Substitutions in an antibody Fv designed against a cyanobacterial SRPBCC protein

The target is an SRPBCC family protein from Cyanophyceae: MLLPSQVTASRSAELKASQARVFQTVTNIEEQTEWRKDIKSVRVHPSGKSWTEETTAGTIIDFEVRHKEQNVRFDIEFVSKQGFSGSWVRVFIPSSNGTMVQITETIEIQNPIFRVMSRIFGFTDKFIDTYLTQLKEAVENR

The starting Fv, with its heavy chain (HC) and light chain (LC) each numbered sequentially, is: VH: QVQLQQSGAELVKPGASVKLSCKASGYTFIRYRMNWVRQRPEQGLEWIGWIGPLNGRTQYNEKFKGKATLTTDTSSSTAYMQLSRLTSEDSAVYFCARGSGQNGIAYWGQGTLVTVSA VL: DIVMTQSPATLSVTPGDRVSLSCRASQSINEFLHWYQQKSHESPRLLIKYASELLSGIPSRFSGSGSGSDFTLSINSVEPEDVGVYYCQNGNSRRFTFGAGTKLELK

Modelled complex:
């Protein structure tokens, strides 16, 4: 029995920071390693609209901006030679105490073995949760 | 604690080049960009550029393109700035500084005085 | 690039004065404005982040305000050790710029 090759997940978090501060932190690709502890390196390509991340676990992921609306929305696509690709849609909504961030991840896992492993260990959900936890720390602890 | 120790004062002739160093300690060097800032006598602060130590990516103030070249040596946690074709207008104190525009520049080296004199 | 305009260029004061230093950005930089103090023969010292947030160890007589394009650094009661040059810095880009500075001096 094969699991579905495409998975969608959504997570949200309330951040006690202005919409502009959250958006700038998220979109400042050059500085991601300063607050994202699970990222070993970031290489921004000459255009400035694509970049490559290497995780501390050795995963190489290529990113490209698909949509950027100042302070409101930041969409990216990604692909990894390790057999997955997908997108993140990030929406930034003002709230009474700061900013609500919603992340919708759609991921295609090409390798059936990786599909099973991802489901068993919850990698997609853990990646979003780790990202939001570190983002919260970055924008609230300054 | 974060410390940025800069190389000593330089006295050089017009037309020469000089290479300034900034040795970092107290933090993971490759995770943070290094900035360079010029301050000419009786004048304000001028951002020269920054360099990402791991990948060597740079961003320069247009005014300093062709004048300044930023490099790093990650094995010694040292950032470098080479200034070429020096003129009297290049006489200044040069700072290295760790920080970002978004978060402010909290860590500064002590500055290196460069004097260009015939 | 965003131009940062500081005024006045020089401010002569008497200890105890309440003073205000102005910084204007050529376009909105939201809250991303930082203030530095530089005393003679020293490196700049970061005083205030994000327009209004004092760094640890900075005397409470310093305060910052503003958002968007107009910012103010205030010193409630100037002390002799506050003499120096104050710079504002745009933090809303990968490239950052400083204002020309305001020199604070004693009469």
């Amino acid at each position: 029995m094969l699991l579905p090759s495409q998975v969608t997940a959504s997570r949200s978090a309330e951040l006690k920071a202005s919409q502009a501060r959250v958006f700038q932190t998220v979109t400042n690709i050059e500085e991601q390693t300063e607050w994202r502890k699970d990222i070993k390196s970031v290489r921004v390509h000459p255009s400035g609209k694509s970049w490559t991340e290497e995780t501390t676990a050795g995963t190489i992921i290529d990113f490209e901006v698909r949509h950027k609306e100042q302070n409101v929305r930041f969409d990216i696509e990604f692909v990894s030679k390790q057999g997955f690709s997908g997108s993140w849609v990030r929406v930034f909504i003002p709230s009474s105490n700061g900013t609500m961030v919603q992340i919708t991840e759609t991921i295609e896992i090409q390798n059936p073995i990786f599909r099973v492993m991802s489901r068993i260990f919850g990698f997609t959900d853990k990646f979003i949760d780790t990202y939001l936890t570190q983002l919260k720390e970055a924008v609230e602890n300054r | 604690q974060v410390q940025l120790q800069q190389s000593g004062a330089e006295l050089v002739k017009p037309g020469a080049s000089v290479k300034l160093s900034c040795k970092a300690s107290g933090y993971t060097f490759i995770r943070y960009r290094m900035n360079w800032v010029r301050q000419r006598p009786e004048q304000g602060l001028e951002w020269i550029g920054w360099i990402g130590p791991l990948n060597g990516r740079t961003q320069y103030n247009e005014k300093f393109k062709g004048k300044a070249t930023l490099t790093t040596d990650t094995s010694s946690s040292t950032a470098y700035m080479q200034l070429s074709r020096l003129t009297s207008e290049d006489s200044a104190v040069y700072f290295c500084a760790r920080g970002s525009g978004q978060n402010g520049i909290a860590y500064w080296g002590q500055g290196t005085l460069v004097t260009v004199s015939a | 690039d965003i131009v940062m305009t500081q005024s006045p260029a020089t401010l002569s004061v008497t200890p105890g004065d309440r003073v205000s230093l102005s910084c204007r950005a050529s376009q909105s930089i939201n809250e991303f404005l930082h203030w530095y103090q530089q005393k003679s023969h020293e490196s700049p010292r970061l005083l205030i982040k994000y327009a209004s947030e004092l760094l640890s160890g900075i005397p409470s007589r310093f305060s910052g305000s503003g958002s968007g394009s107009d910012f103010t650094l205030s010193i409630n009661s100037v002390e002799p050790e506050d003499v120096g040059v104050y710079y504002c810095q745009n933090g809303n880009s990968r490239r950052f710029t400083f204002g020309a500075g305001t020199k604070l001096e004693l009469k």

Nothing here was measured, and every structure and outcome is a computed prediction.

The first trial is HC R31D, in CDR-H1. The arginine lies against target T33 and hydrogen bonds to the backbone of target T33, R36 and I39. Bearing this substitution, the binder is predicted to bind far less strongly than the starting design, which remains the working design. No reliable placement on the target emerges. Arginine's long side chain can donate hydrogen bonds to several backbone carbonyls at once, which aspartate cannot, and their loss is the likely cause.

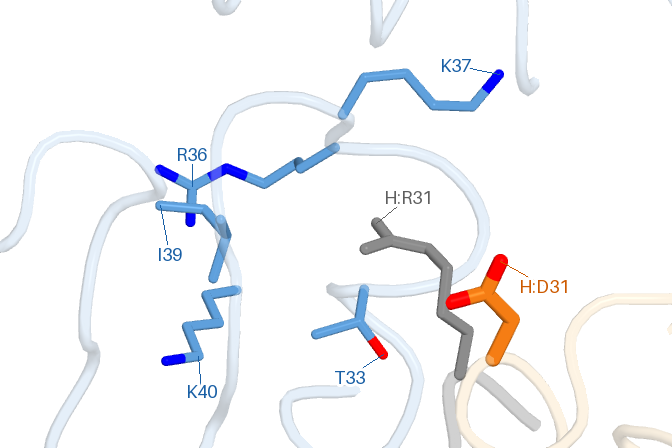
HC R31D overlaid on the earlier pose near target T33, R36 and I39, with the old side chain gray, the new one orange and the target's residues blue. These views use one predicted model apiece and draw its polar contacts as dashes; some don't hold up in repeat predictions, and the text doesn't count them.

The next trial pairs HC Q102L in CDR-H3 with LC N30Y in CDR-L1. The glutamine rests on target Q24 and hydrogen bonds to target T25, while the asparagine touches target A20. Predicted binding by this variant trails that of the working design badly, and its position is uncertain. Both substitutions trade a polar amide for a more hydrophobic group, and either could be responsible.

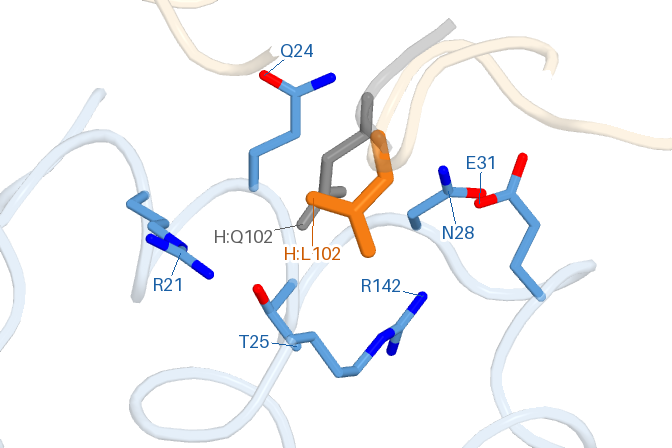
HC Q102L among target Q24, T25 and N28.

LC N30L changes only the asparagine beside target A20. Computed binding strength seems far lower than for the working design, with no convincing docked arrangement. Leucine might be expected to suit an alanine neighbor, so the contact does not explain the loss. The position may need a small polar side chain.

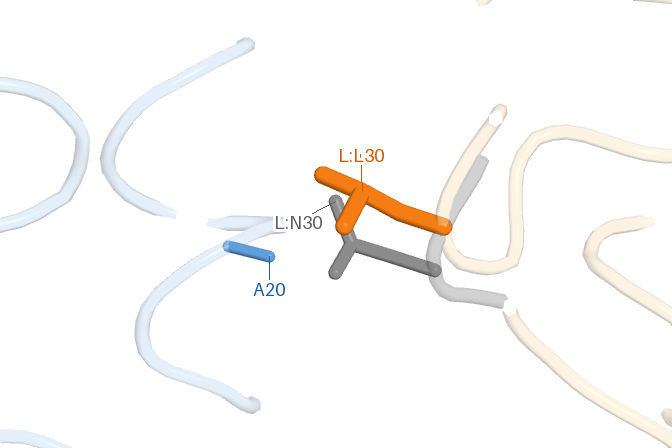
LC N30L overlaid on the earlier pose beside target A20.

HC R31S puts a short hydroxyl side chain in place of the arginine that bonds to the target backbone. With serine, the binder is expected to bind much less strongly, and the complex is poorly defined. Serine is neutral, so aspartate's negative charge was probably not the whole problem: neither residue can span the distance to those carbonyls.

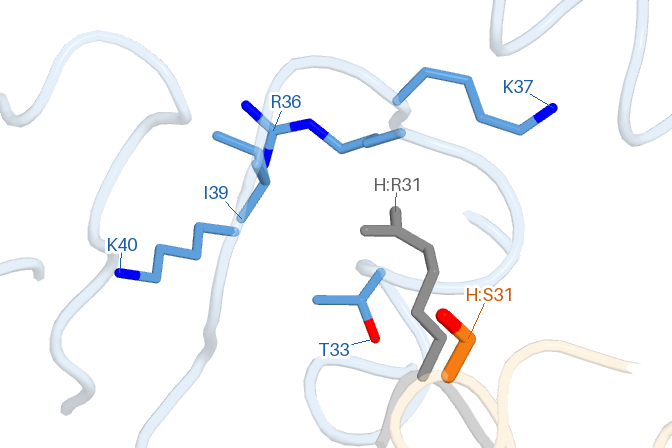
HC R31S overlaid on the earlier pose near target T33, R36 and I39.

HC W50Y in CDR-H2 is tried with LC G91H in CDR-L3. The tryptophan lies against target E30, and the glycine's backbone hydrogen bonds to target Q24. Modelled binding resembles that of the working design, which is retained. The tyrosine hydrogen bonds to target E30, and HC R33 gains a salt bridge to the same glutamate. The histidine only grazes target Q24, and LC K49 loses its bond to target R142. Gains and losses plausibly cancel.

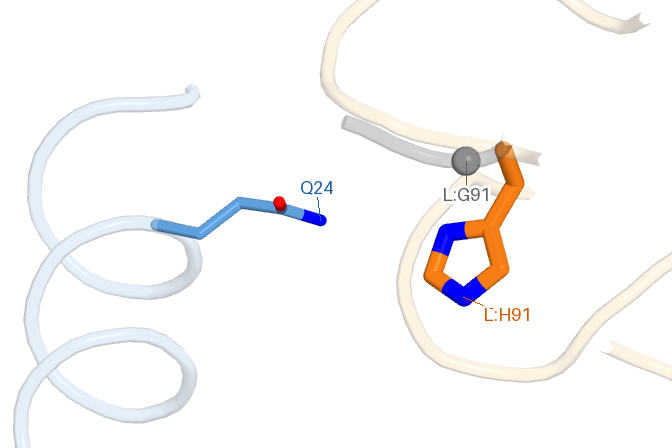
LC G91H beside target Q24.

HC R31K keeps the positive charge at the site facing target T33, R36 and I39. Predicted binding strength falls far below that of the working design, and no dependable pose is found. Charge alone therefore seems insufficient. Lysine's single amino group probably cannot reproduce the spread of hydrogen bonds from arginine's flat guanidinium group.

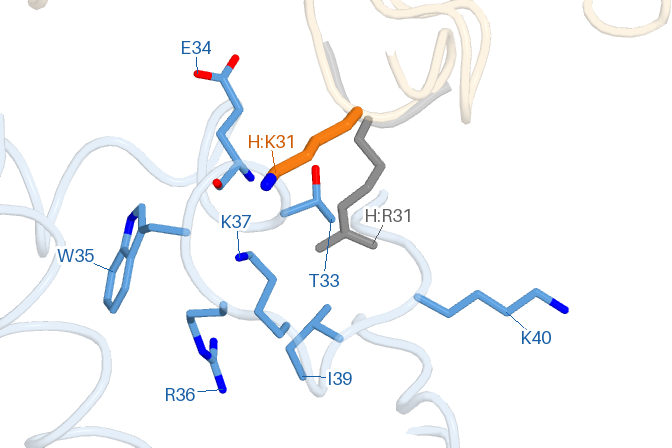
HC R31K overlaid on the earlier pose near target T33, R36 and I39.

The following trial combines HC N55Y in CDR-H2 with HC G101L in CDR-H3. The asparagine only brushes target V42, R43 and V44, and the glycine makes no lasting contact. Bearing both substitutions, the binder is predicted to bind more strongly, and it becomes the working design. The tyrosine lies along a target strand, covering S41 and R43 and hydrogen bonding to S41. The leucine settles against target Q24 while its backbone bonds to target E31. Both appear to fill underused space, though their shares cannot be separated.

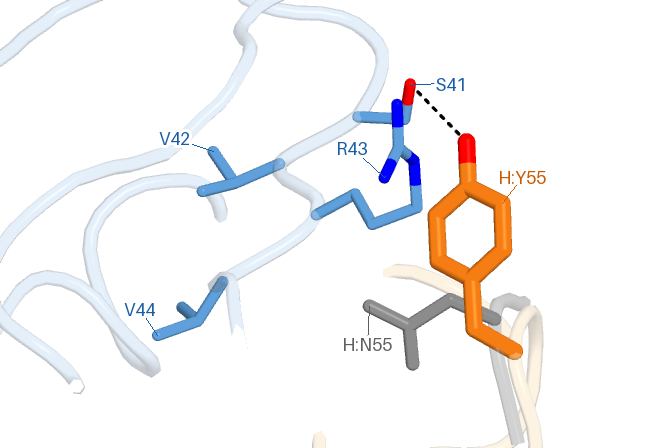
HC N55Y beside target S41, V42, R43 and V44.

HC R31Y is paired with LC Y50F in CDR-L2. The arginine still bonds to the backbone of target T33, R36 and I39, and the LC tyrosine rests on target R21. Computed binding lags far behind that of the working design, without a credible pose. Given the earlier trials, losing the arginine could suffice, so little is learned about the missing LC hydroxyl.

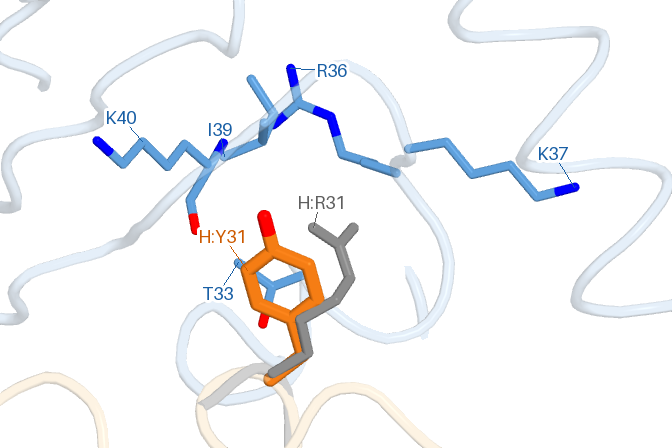
HC R31Y overlaid on the earlier pose near target T33, R36 and I39.

LC F32I and LC G91A are tried together. The CDR-L1 phenylalanine covers A20, R21 and Q24 on a target helix, and the glycine's backbone bonds to that same Q24. Binding strength seems much lower in the prediction, which leaves the binder's position unresolved. Branched isoleucine may fit the helix less well than a flat ring, but the added methyl group at LC 91 could also contribute.

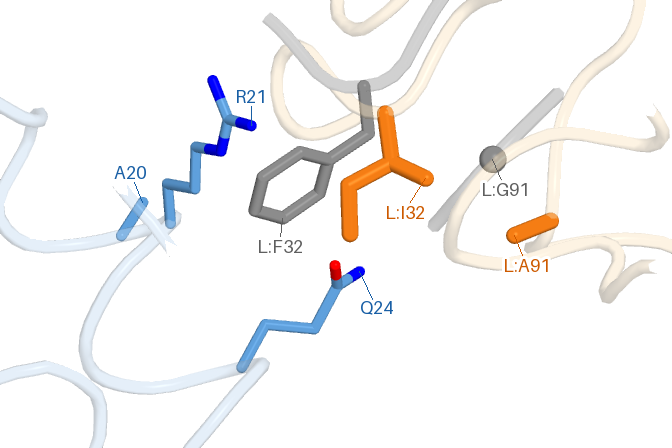
LC F32I and LC G91A overlaid on the earlier pose near target A20, R21 and Q24.

LC F32D alone replaces the ring over target A20, R21 and Q24 with a carboxylate. So substituted, the binder is expected to bind far less strongly, and it finds no definite seat on the target. Although aspartate could in principle pair with target R21, the broad nonpolar face of phenylalanine appears to matter more.

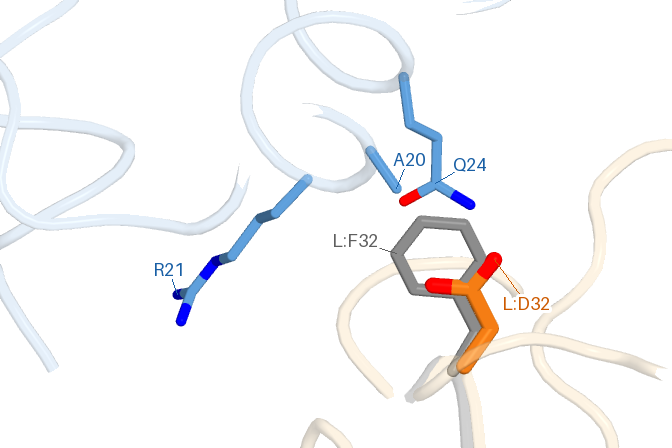
LC F32D overlaid on the earlier pose near target A20, R21 and Q24.

LC F32W offers the same three target residues a larger aromatic ring. Modelled binding falls well short of that of the working design, and the pose is unreliable. Aromatic character is apparently not enough, and the site may be closely fitted to the size and shape of phenylalanine.

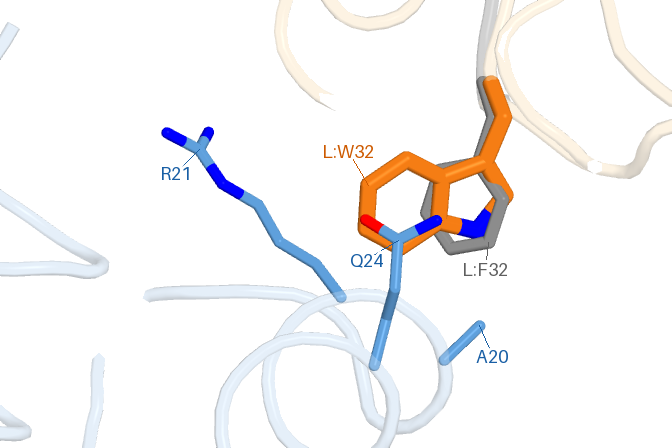
LC F32W overlaid on the earlier pose near target A20, R21 and Q24.

HC Y32S shortens the CDR-H1 residue that leans on target E34. Predicted binding strength is far lower than for the working design, with no trustworthy arrangement of the complex. Serine keeps a hydroxyl but lacks the ring, which probably supplies the packing and may also brace the loop carrying HC R31.

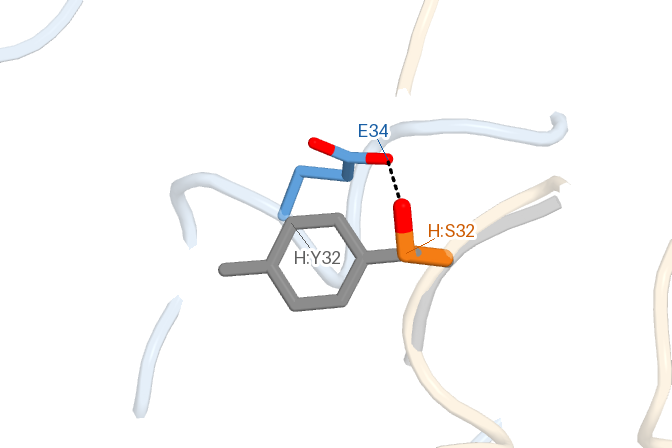
HC Y32S beside target E34.

HC R57Y in CDR-H2 comes with HC L101Y. The arginine forms a salt bridge with target E30, while the leucine touches target Q24 and bonds through its backbone to target E31. Bearing these substitutions, the binder is predicted to bind less strongly. HC Y57 lies on target R43, which HC Y55 no longer covers, and HC Y101 only skims target Q24, N28 and E31. The lost salt bridge and the looser fit at HC 101 are both plausible causes.

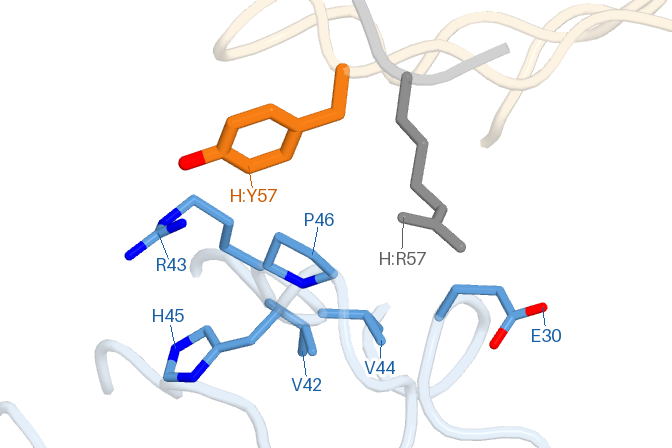
HC R57Y near target E30, R43 and V44.

HC W50I is combined with LC F32H. The tryptophan now makes only slight contact with target E30, and the phenylalanine still covers target A20, R21 and Q24. Computed binding trails that of the working design by a wide margin, and no clear pose results. A smaller, more polar ring at LC 32 would fit the pattern of losses there, but the isoleucine cannot be ruled out.

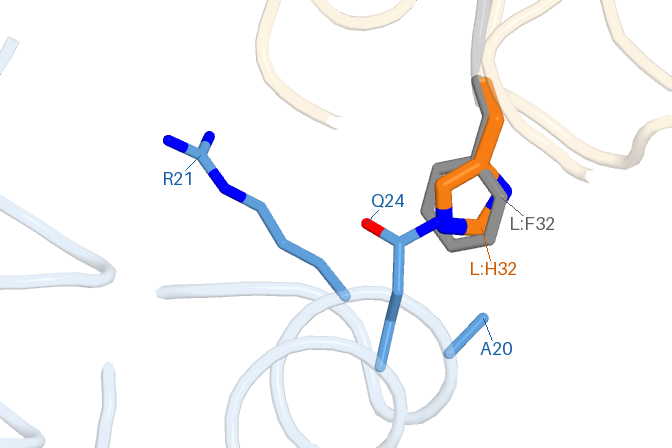
LC F32H overlaid on the earlier pose near target A20, R21 and Q24.

LC N30D turns the amide next to target A20 into a carboxylate of similar size. Predicted binding strength is higher than for the working design, and the substitution is carried forward. The aspartate has no persistent target contact, so direct contacts do not explain the gain. Elsewhere, HC S100 and HC N103 gain hydrogen bonds to target E31, while HC L101 and LC G91 lose their backbone bonds to the target. A negative charge in the vicinity of target R21 may help.

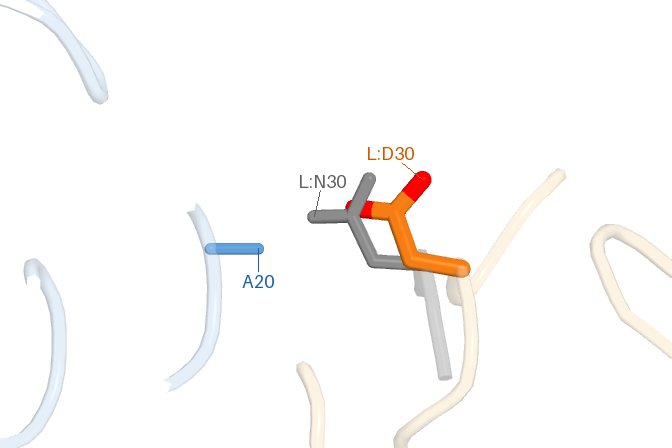
LC N30D beside target A20.

HC Q102G is paired with LC R94N in CDR-L3. The glutamine rests on target Q24 and now hydrogen bonds to target N28, whereas the arginine has no regular partner on the target. With both substitutions, the binder is expected to bind far more strongly, and this becomes the working design. The glycine's backbone bonds to target E31, and LC N94 takes over the bond to target N28. HC L101 now presses against target E31 and E34, with a backbone bond to E34. Glycine may let CDR-H3 settle closer while asparagine satisfies the freed partner, but neither is tested alone.

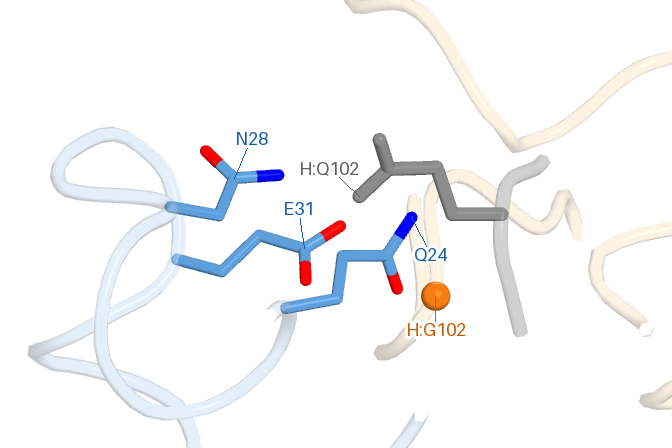
HC Q102G near target Q24, N28 and E31.

HC G102R and LC G91S add side chains to two glycines, whose backbones bond to target E31 and Q24 respectively. Modelled binding falls far behind that of the working design. Both backbone bonds survive, and the arginine reaches target A138, packing against it and bonding to its backbone. However, HC L101 loses its hold on target E34 and W35 and shifts toward target Q24. Displacement of the leucine is a likely cost, although either substitution could cause it.

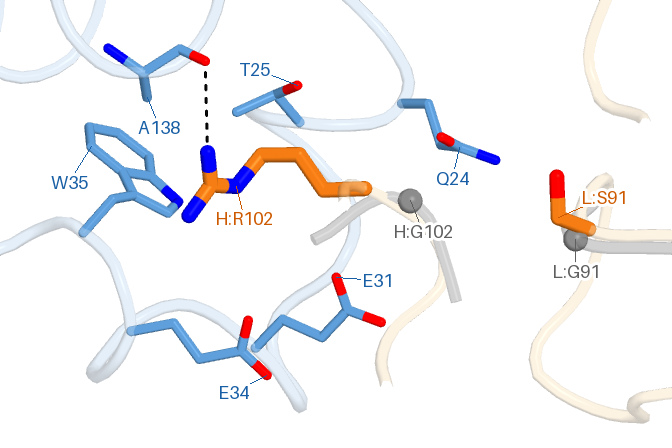
HC G102R and LC G91S among target Q24, E31, E34, W35 and A138.

The best design overall carries HC N55Y, G101L and Q102G with LC N30D and R94N. It is predicted to bind far more strongly than the starting design, through a confidently modelled interface.

Its sequence is: VH: QVQLQQSGAELVKPGASVKLSCKASGYTFIRYRMNWVRQRPEQGLEWIGWIGPLYGRTQYNEKFKGKATLTTDTSSSTAYMQLSRLTSEDSAVYFCARGSLGNGIAYWGQGTLVTVSA VL: DIVMTQSPATLSVTPGDRVSLSCRASQSIDEFLHWYQQKSHESPRLLIKYASELLSGIPSRFSGSGSGSDFTLSINSVEPEDVGVYYCQNGNSNRFTFGAGTKLELK

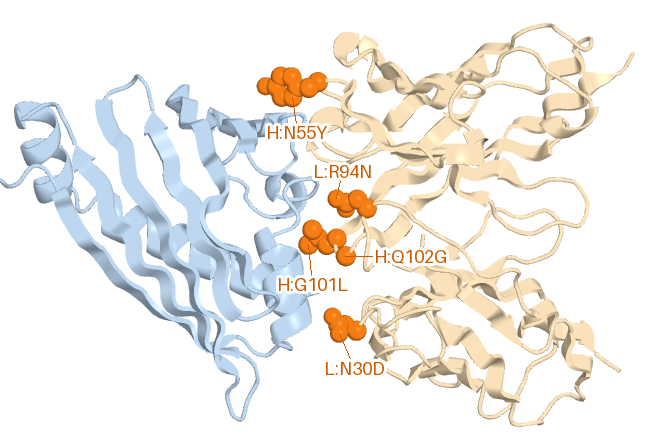
The final complex, with the target pale blue, the binder pale orange and the side chains that differ from the start as orange spheres.

Against this target, the predictions favor keeping arginine at HC 31 to bond to the backbone around target T33 and I39, tyrosine at HC 32 against target E34, and phenylalanine at LC 32 over target A20, R21 and Q24. Charges are matched on both chains: HC R33 and R57 pair with target E31 and E30, and LC E31 and E53 pair with target R21. LC 30 does best with a small acidic residue.

On the evidence of paired substitutions, the predictions also favor tyrosine at HC 55 along the target strand at S41 to R43, and asparagine at LC 94 for target N28. In CDR-H3 they favor leucine at HC 101 against target E31, E34, W35 and A138, followed by a glycine whose backbone bonds to target E31. They argue against hydrophobic bulk at LC 30, against changes that dislodge HC L101, and against even conservative replacements of HC R31 or LC F32.